An arginine on a strand of pyridoxamine 5'-phosphate oxidase from Micrococcales offers a binder both a positive charge and a long flank to rest against. Nearby lie a hydrophobic patch and a polar stretch of loop and helix. The binder here is a helical miniprotein of 63 residues. All structures and binding outcomes below are computed predictions, and none comes from an experiment.

The target sequence is MAESADDPTDDAELARRVLDDGRYLVLATADGDGNPWPTPVWFAREGRELVWVSRLGTRHSSNVVARSAVGVVVFETPVPVDGRPRAVYAEASAGEVPEPDRERCLAIFDRRSRAEGLGPWPVERVVAPAELRLFHAVVSRFFVLEPDRDVRREVELDL

The starting binder is GDEEKEELLREARELLEKKKNGEDSAEVRFEYMQILMDAAENFGDDEEFTQEMQAIFDEFEKS

The predicted pose of the binder on its target:
């Protein structure tokens, strides 16, 4: 069914589809001096919460410890050069998942990753002495890119 | 340092051996990608190390 390009419902549905179909997000981090670093991470999502695992001491992990404010993009590929790539951008706060939330966030990650043949994810896989740690980003604002403009439009998801 | 690089190489070779022995699972591939990310982020400007990791990766893809 055809709808207006400016319909907020279309934007929210587009954003949800891109997020649900996406397997990797690009995490934009910065160190304490503001030096930027982008990293793709395989992620799971529930609502506004994005969850992934990373090895201790990776640059993006160190950056989120130094600065919790991160940017996120999830975009479709492959897209023909004359196609319209769809993307969701987000502003978020990232960090290692604190102990009280660890089992809940592992369940989020386990649901997506089990379909890919990963798991199970007991806590022992993401705490010392294991190399992996559990991270999350809590999104404050989601945006979609306006195809005909150089402007991102904010969308409301899961409300 | 050199010890961290050697550990990453050892881990990568262990995963390569698993794949060569028929353990080509999502878990093996996921762990390998985690090691590649760590290596690239921390030591990507070390040409000798990067060449060694690339050789292991090339063999991993073929096996």
């Amino acid at each position: 069914m055809a709808e207006s390009a400016d319909d907020p419902t279309d934007d929210a549905e587009l954003a949800r589809r891109v997020l649900d179909d996406g397997r990797y997000l690009v995490l934009a981090t910065a160190d304490g001096d503001g030096n930027p670093w982008p990293t793709p991470v395989w992620f799971a999502r529930e609502g506004r919460e994005l969850v992934w695992v990373s090895r201790l001491g990776t640059r993006h992990s160190s950056n989120v410890v130094a600065r919790s404010a991160v940017g996120v993009v999830v975009f479709e590929t492959p897209v023909p050069v004359d196609g319209r790539p769809r993307a969701v951008y987000a502003e978020a706060s990232a960090g290692e998942v604190p102990e009280p939330d660890r089992e809940r966030c592992l369940a989020i990650f386990d649901r997506r990753s089990r379909a890919e043949g990963l798991g199970p994810w007991p806590v022992e896989r993401v705490v010392a002495p294991a190399e992996l740690r559990l991270f999350h980003a809590v999104v404050s604002r989601f945006f979609v890119l306006e195809p005909d403009r150089d402007v991102r439009r904010e969308v409301e998801l899961d409300l | 340092g050199d010890e961290e690089k050697e550990e990453l190489l050892r881990e990568a070779r262990e995963l390569l051996e698993k794949k060569k022995n028929g353990e080509d699972s999502a878990e093996v591939r996921f762990e390998y990608m985690q090691i590649l990310m760590d290596a690239a982020e921390n030591f990507g400007d070390d040409e000798e190390f990067t060449q060694e990791m690339q050789a292991i990766f090339d063999e991993f893809e073929k096996s």

The binder's first helix pairs Glu11 with that arginine, the target's Arg55, while its second helix supplies the other contacts. Each variant is built on the best design so far, called the template. Replacements are always in the binder, and the residues they touch belong to the target.

The first variant combines A26W and E27K. Ala26 rests on Gly117, while Glu27 touches Leu118, hydrogen-bonds to the Gly119 backbone and forms a salt bridge with Arg125. Here the pair sharply lowers predicted binding. No reliable pose emerges. Lysine would face a like charge at Arg125, and tryptophan may crowd the loop.

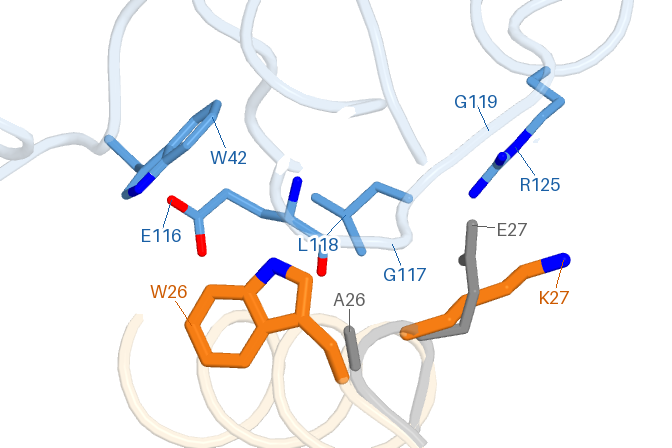
E27K and A26W, overlaid on the earlier pose near the target's Gly117, Leu118 and Arg125, with old side chains gray, new ones orange and target residues blue. Here and below, any dashes link polar atoms that lie close in one sampled model; a bond that most other predictions lack is treated as absent in the text.

E27P and D38S replace two acids, the partner of Arg125 and an aspartate that pairs with Arg55 and touches Thr58. This binder should bind far less avidly than the template. Its placement is uncertain. Both salt bridges are forfeited, and proline, lacking a backbone NH, may disturb the helix.

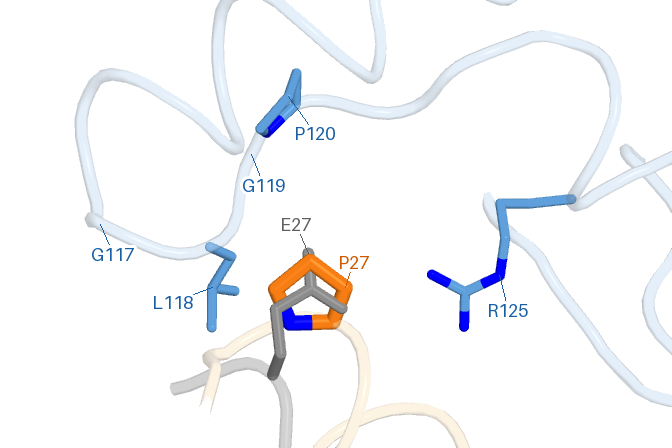
E27P beside the target's Leu118, Gly119 and Arg125.

Next come Q34D, D38L and E41L. Gln34 lies against Arg55 and Leu132, next to Asp38's salt bridge. Glu41 hydrogen-bonds to Trp37, Thr39 and His60, and to the backbone of Arg59 and His60. The variant is predicted to lose much of its affinity, and no dependable pose is found. A leucine side chain cannot accept hydrogen bonds, so losing Glu41's network is a plausible cause.

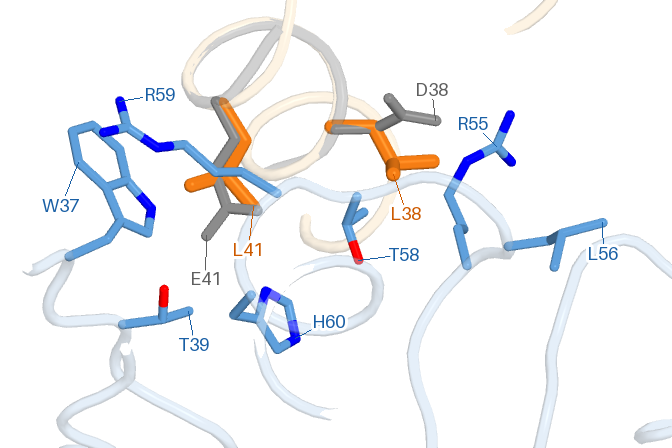
E41L and D38L, overlaid on the earlier pose near the target's Trp37, Arg55 and His60.

F30T, Q34I and E41D alter those same Gln34 and Glu41 contacts along with Phe30, which nestles against Val53, Leu118 and Trp121. Set against the template, this variant is a weaker binder in the prediction. Its position is unresolved, but threonine probably covers the hydrophobic patch poorly, and β-branched residues are less comfortable in a helix.

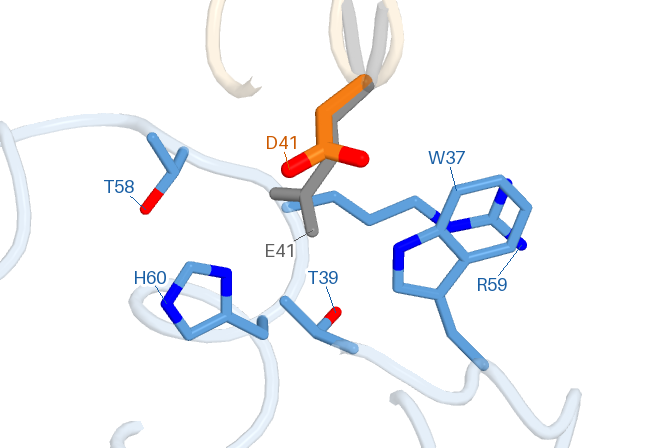
E41D, overlaid on the earlier pose near the target's Trp37, Thr39 and His60.

E27M and E31D change the partner of Arg125 and a glutamate one turn along that has no lasting contact. Predicted affinity improves over the template. Met27 spreads across Leu118, Gly119, Trp121 and Arg125, Asp31 takes over the salt bridge, and the binder's Ala26 shifts from Gly117 to Leu118. The pair seems to divide the work, one covering nonpolar surface and the other meeting the charge. Both are carried into the new template.

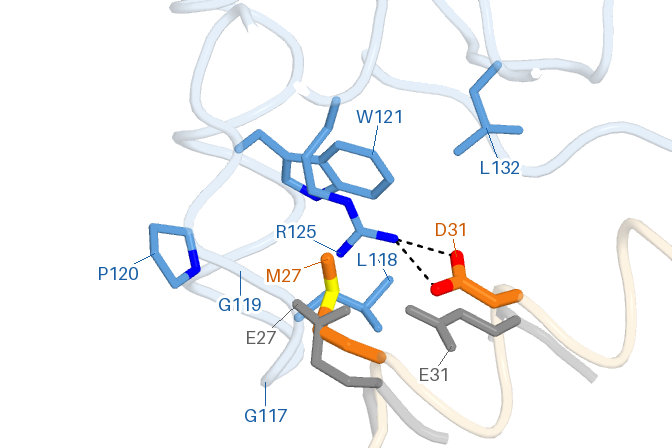
E27M and E31D near the target's Leu118, Trp121 and Arg125.

L8Y, A26W and I35E follow. Leu8 grazes Arg55, Ala26 touches Leu118, and Ile35 leans on Arg55. Here the replacements greatly lower predicted binding, leaving no trustworthy pose. An acid near arginine might seem attractive, but Ile35 offers a nonpolar surface that glutamate may not match. The two added rings could also disturb the fit.

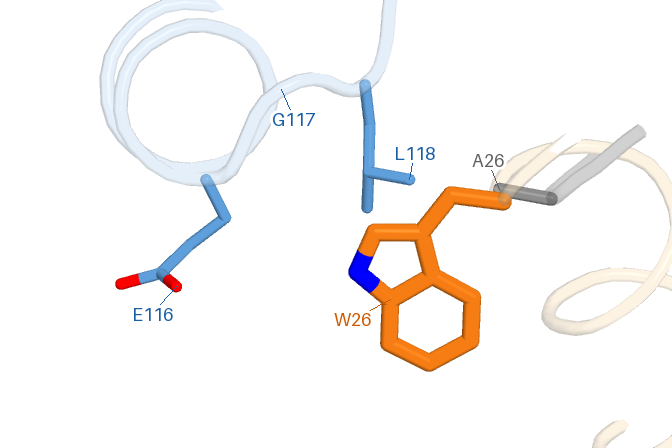
A26W beside the target's Glu116, Gly117 and Leu118.

Another variant brings together G1M, M37I and D38Q. Gly1 has no stable contact, Met37 touches Thr39 and His60, and Asp38 pairs with Arg55 beside Thr58. This binder should bind more avidly than the template. Met1 stays off the interface and Ile37 only brushes Thr58 and His60. Gln38 hydrogen-bonds to Arg55 and lies along Gly57 and Thr58, while the binder's Asn42 gains a hydrogen bond to the Arg59 backbone. Glutamine's reach may outweigh the lost charge, though its effect is not isolated. All three replacements join the template.

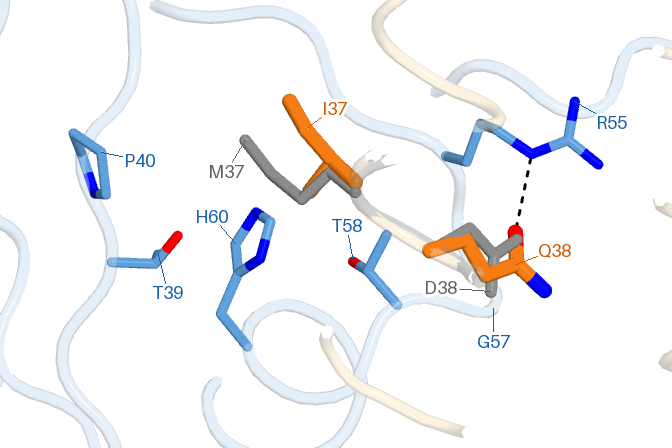
D38Q and M37I near the target's Arg55, Gly57, Thr58 and His60.

L8I and Q38N change the leucine that skims Arg55 and the glutamine that hydrogen-bonds to it. The variant is expected to lose a great deal of affinity. Ile8 makes no steady contact and Asn38 touches only Thr58. The binder's Ile35 also leaves Arg55, and its Asn42 loses the bond to Arg59. Asparagine keeps the amide but is one carbon shorter, apparently too short to do glutamine's job.

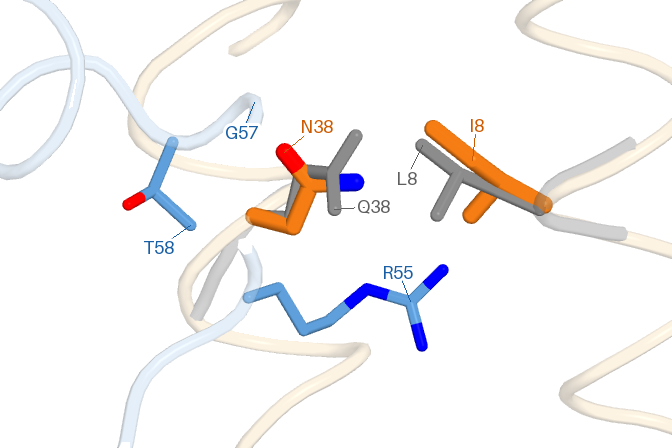
Q38N and L8I near the target's Arg55, Gly57 and Thr58.

A26W and I37N replace the alanine on Leu118 and the isoleucine lightly touching Thr58 and His60. Compared with the template, the variant is a weaker binder as modelled. Trp26 reaches Leu118 and Trp121, but the binder's Met27 and Phe30 both lose Leu118, and Asn37 finds no steady partner. The large ring may gain its contacts at its neighbours' expense.

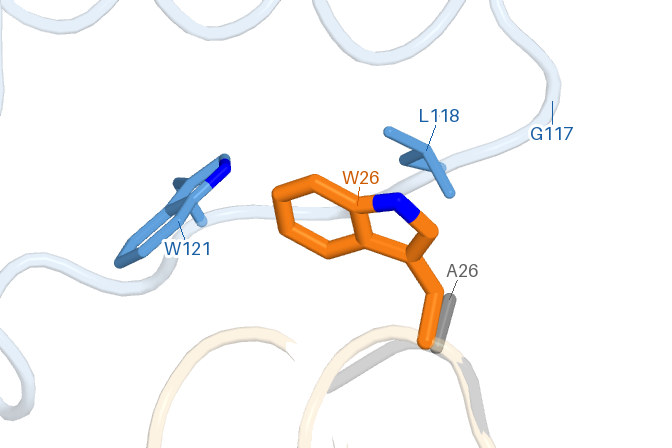
A26W near the target's Gly117, Leu118 and Trp121.

E11N, M27Q and E41D span the site. Glu11 pairs with Arg55 close to the like-charged Glu131, Met27 covers the patch around Trp121, and Glu41 holds the network around His60. Predicted affinity is greatly diminished versus the template. Asn11 loses the salt bridge, Gln27 bonds to the Gly119 backbone but gives up Trp121 and Arg125, and the binder's Asp31 loses its salt bridge too. Asp41 keeps the hydrogen bonds, though it no longer lies against His60, so the damage may arise mostly elsewhere.

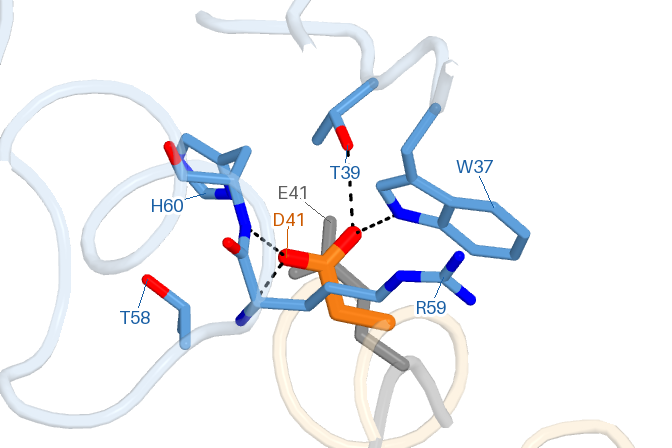
E41D among the target's Trp37, Thr39, Arg59 and His60.

M27A and Q38L replace the methionine on the hydrophobic patch and the glutamine bonded to Arg55. Here predicted binding drops steeply. Ala27 merely grazes Arg125, and Leu38 touches Arg55 and Thr58 without a hydrogen bond. The binder's Phe30 loses Leu118, and its Gln34 and Ile35 lose Arg55, suggesting that the helix sits less snugly overall.

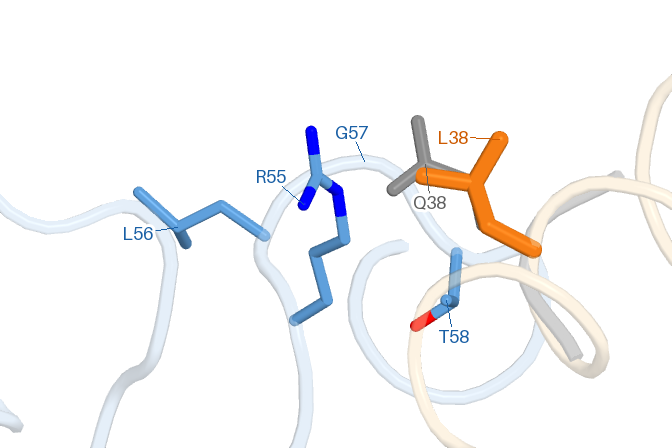
Q38L near the target's Arg55 and Thr58.

L8V, A26S and Q34V alter a faint contact with Arg55, the contact with Leu118, and the glutamine spanning Arg55 and Leu132. This binder should bind much less avidly than the template. Val8 still skims Arg55, Ser26 bonds to the Gly117 backbone, and Val34 keeps only Arg55. The binder's Glu7 also comes near the like-charged Glu131. One new hydrogen bond probably cannot offset this repulsion and the lost nonpolar contacts.

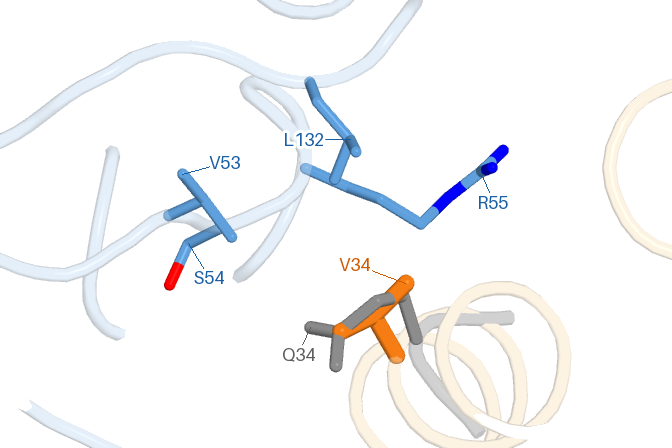
Q34V near the target's Arg55 and Leu132.

M27R, I37L and E41H change the methionine touching Trp121 and Arg125, the isoleucine brushing Thr58 and His60, and the heavily hydrogen-bonded glutamate. The variant is predicted to lose affinity by a wide margin, with no credible pose. Arg27 would bring positive charge toward Arg125, and histidine is unlikely to reproduce a carboxylate's bonds.

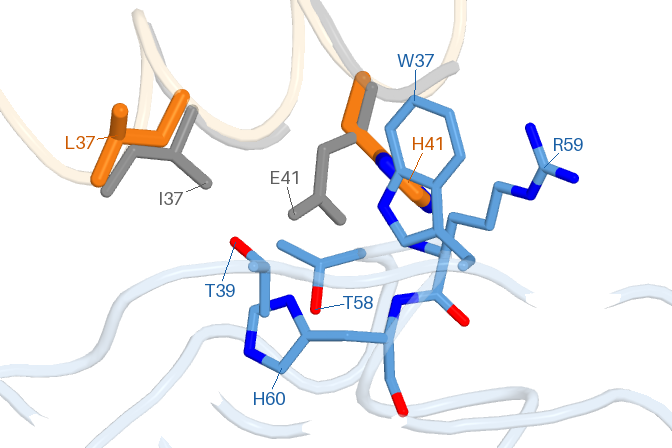
E41H and I37L, overlaid on the earlier pose near the target's Trp37, Thr39 and His60.

M33N and Q34E replace a methionine with no lasting contact and the glutamine on Arg55 and Leu132. Set against the template, this is a roughly equivalent binder in the model. Asn33 stays clear of the target and Glu34 keeps both contacts, although the binder's Ala26 slips off Leu118. No salt bridge forms at position 34, suggesting that shape matters there more than charge. The template is kept.

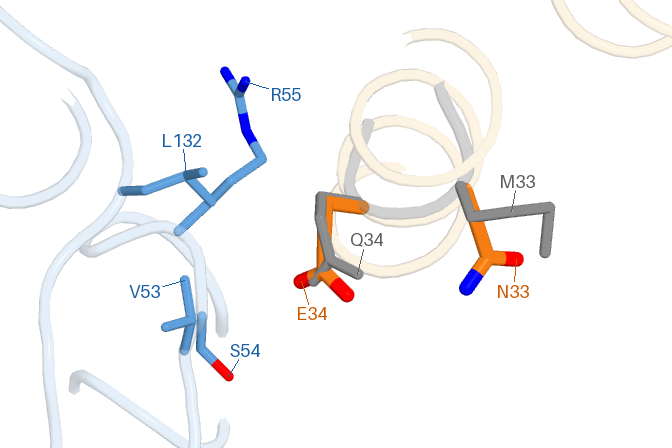
Q34E and M33N, with the target's Arg55 and Leu132.

F30I, I37L and Q38L change the ring on Val53, Leu118 and Trp121, the light contact with Thr58 and His60, and the amide bonded to Arg55. Predicted affinity falls far below the template's. The binder cannot be placed with confidence. All three newcomers are hydrophobic, but isoleucine lacks the ring's broad face and Leu38 cannot make glutamine's hydrogen bond.

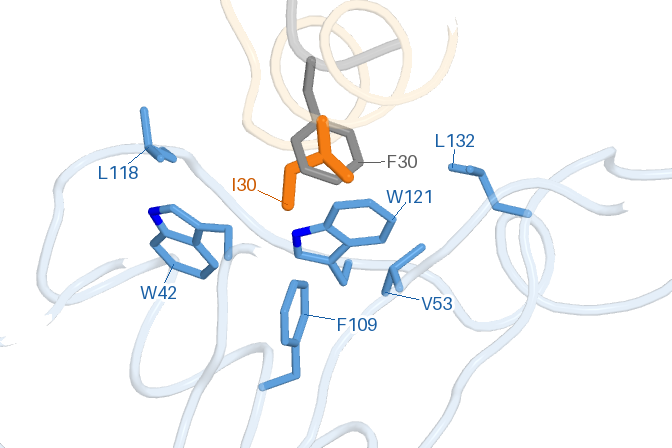
F30I near the target's Val53, Leu118 and Trp121.

Q34E, at the contact with Arg55 and Leu132, is now paired with S63A, at the binder's tail, which has no steady contact. Here predicted binding holds about steady. Glu34 again keeps both partners, probably because it is nearly the shape of glutamine, and Ala63 remains off the interface. Neither is adopted.

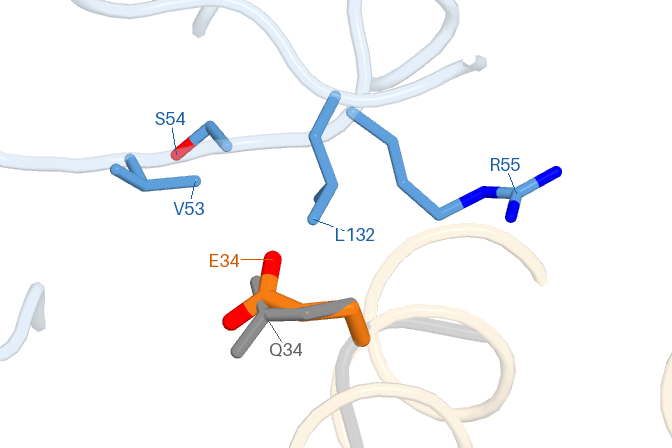
Q34E beside the target's Val53, Arg55 and Leu132.

A40S, at another position without a stable contact, accompanies Q34E at Arg55 and Leu132. This binder should bind about as avidly as the template, which stays in place. Ser40 finds no partner and Glu34 preserves its contacts. The binder's Ala26 loses Leu118 at no evident cost, so that contact may be minor.

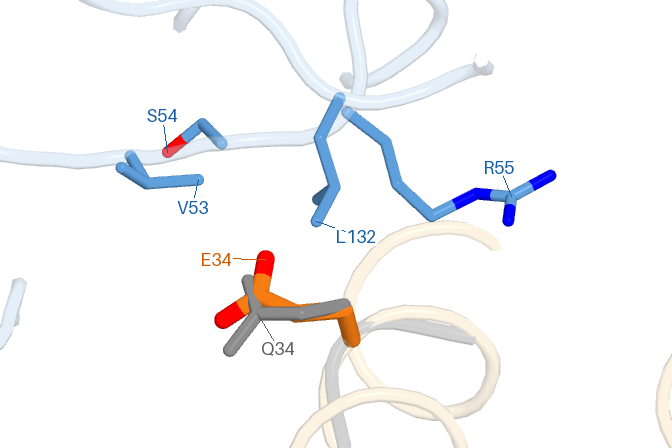
Q34E near the target's Ser54, Arg55 and Leu132.

E11L, F30M and Q34N replace the acid paired with Arg55, the ring on the hydrophobic patch, and the glutamine on Arg55 and Leu132. The variant is expected to lose much of its affinity. Leu11 only skims Arg55, Met30 trades Val53 for Trp42 while keeping Leu118 and Trp121, and Asn34 retains both partners. The lost salt bridge and missing ring are the likeliest causes.

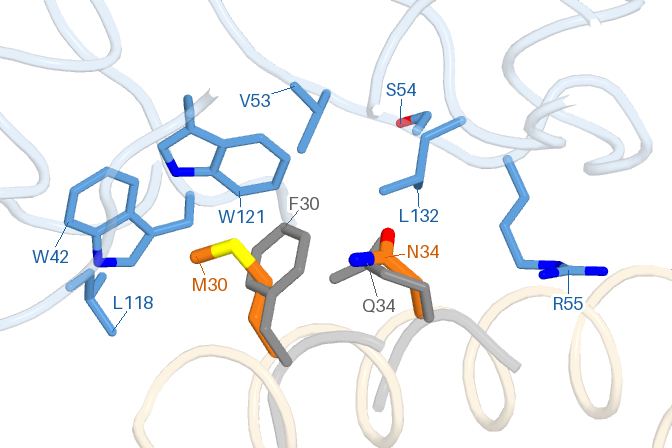
F30M and Q34N near the target's Trp42, Val53, Arg55 and Trp121.

The best design overall carries G1M, E27M, E31D, M37I and D38Q. It has a confidently modelled interface and is predicted to bind far better than the starting binder.

Its sequence is MDEEKEELLREARELLEKKKNGEDSAMVRFDYMQILIQAAENFGDDEEFTQEMQAIFDEFEKS

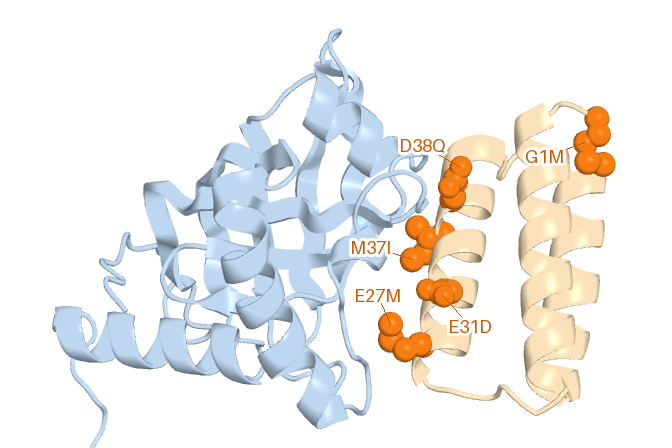
The final complex, with the target pale blue, the binder pale orange and side chains that differ from the start as orange spheres.

The predictions favor a binder that meets three parts of this target, though replacements were made in groups and individual roles remain inferences. On the patch around the target's Val53, Leu118 and Trp121, they favor the binder's aromatic Phe30 and long, nonpolar Met27, with Asp31 alongside to pair with Arg125. Around the target's Arg55, they favor an acid at binder position 11, glutamine or glutamate at 34, nonpolar Ile35 and the long amide of Gln38. At the target's Trp37, Thr39, Arg59 and His60, they favor keeping the carboxylate of the binder's Glu41, with its Asn42 bonding to the nearby backbone.

Binder positions 33, 40 and 63 appear tolerant of the replacements tried. The predictions argue against tryptophan at 26, positive charge or proline at 27, smaller side chains at 27 and 30, and shortening Gln38 or exchanging it for leucine.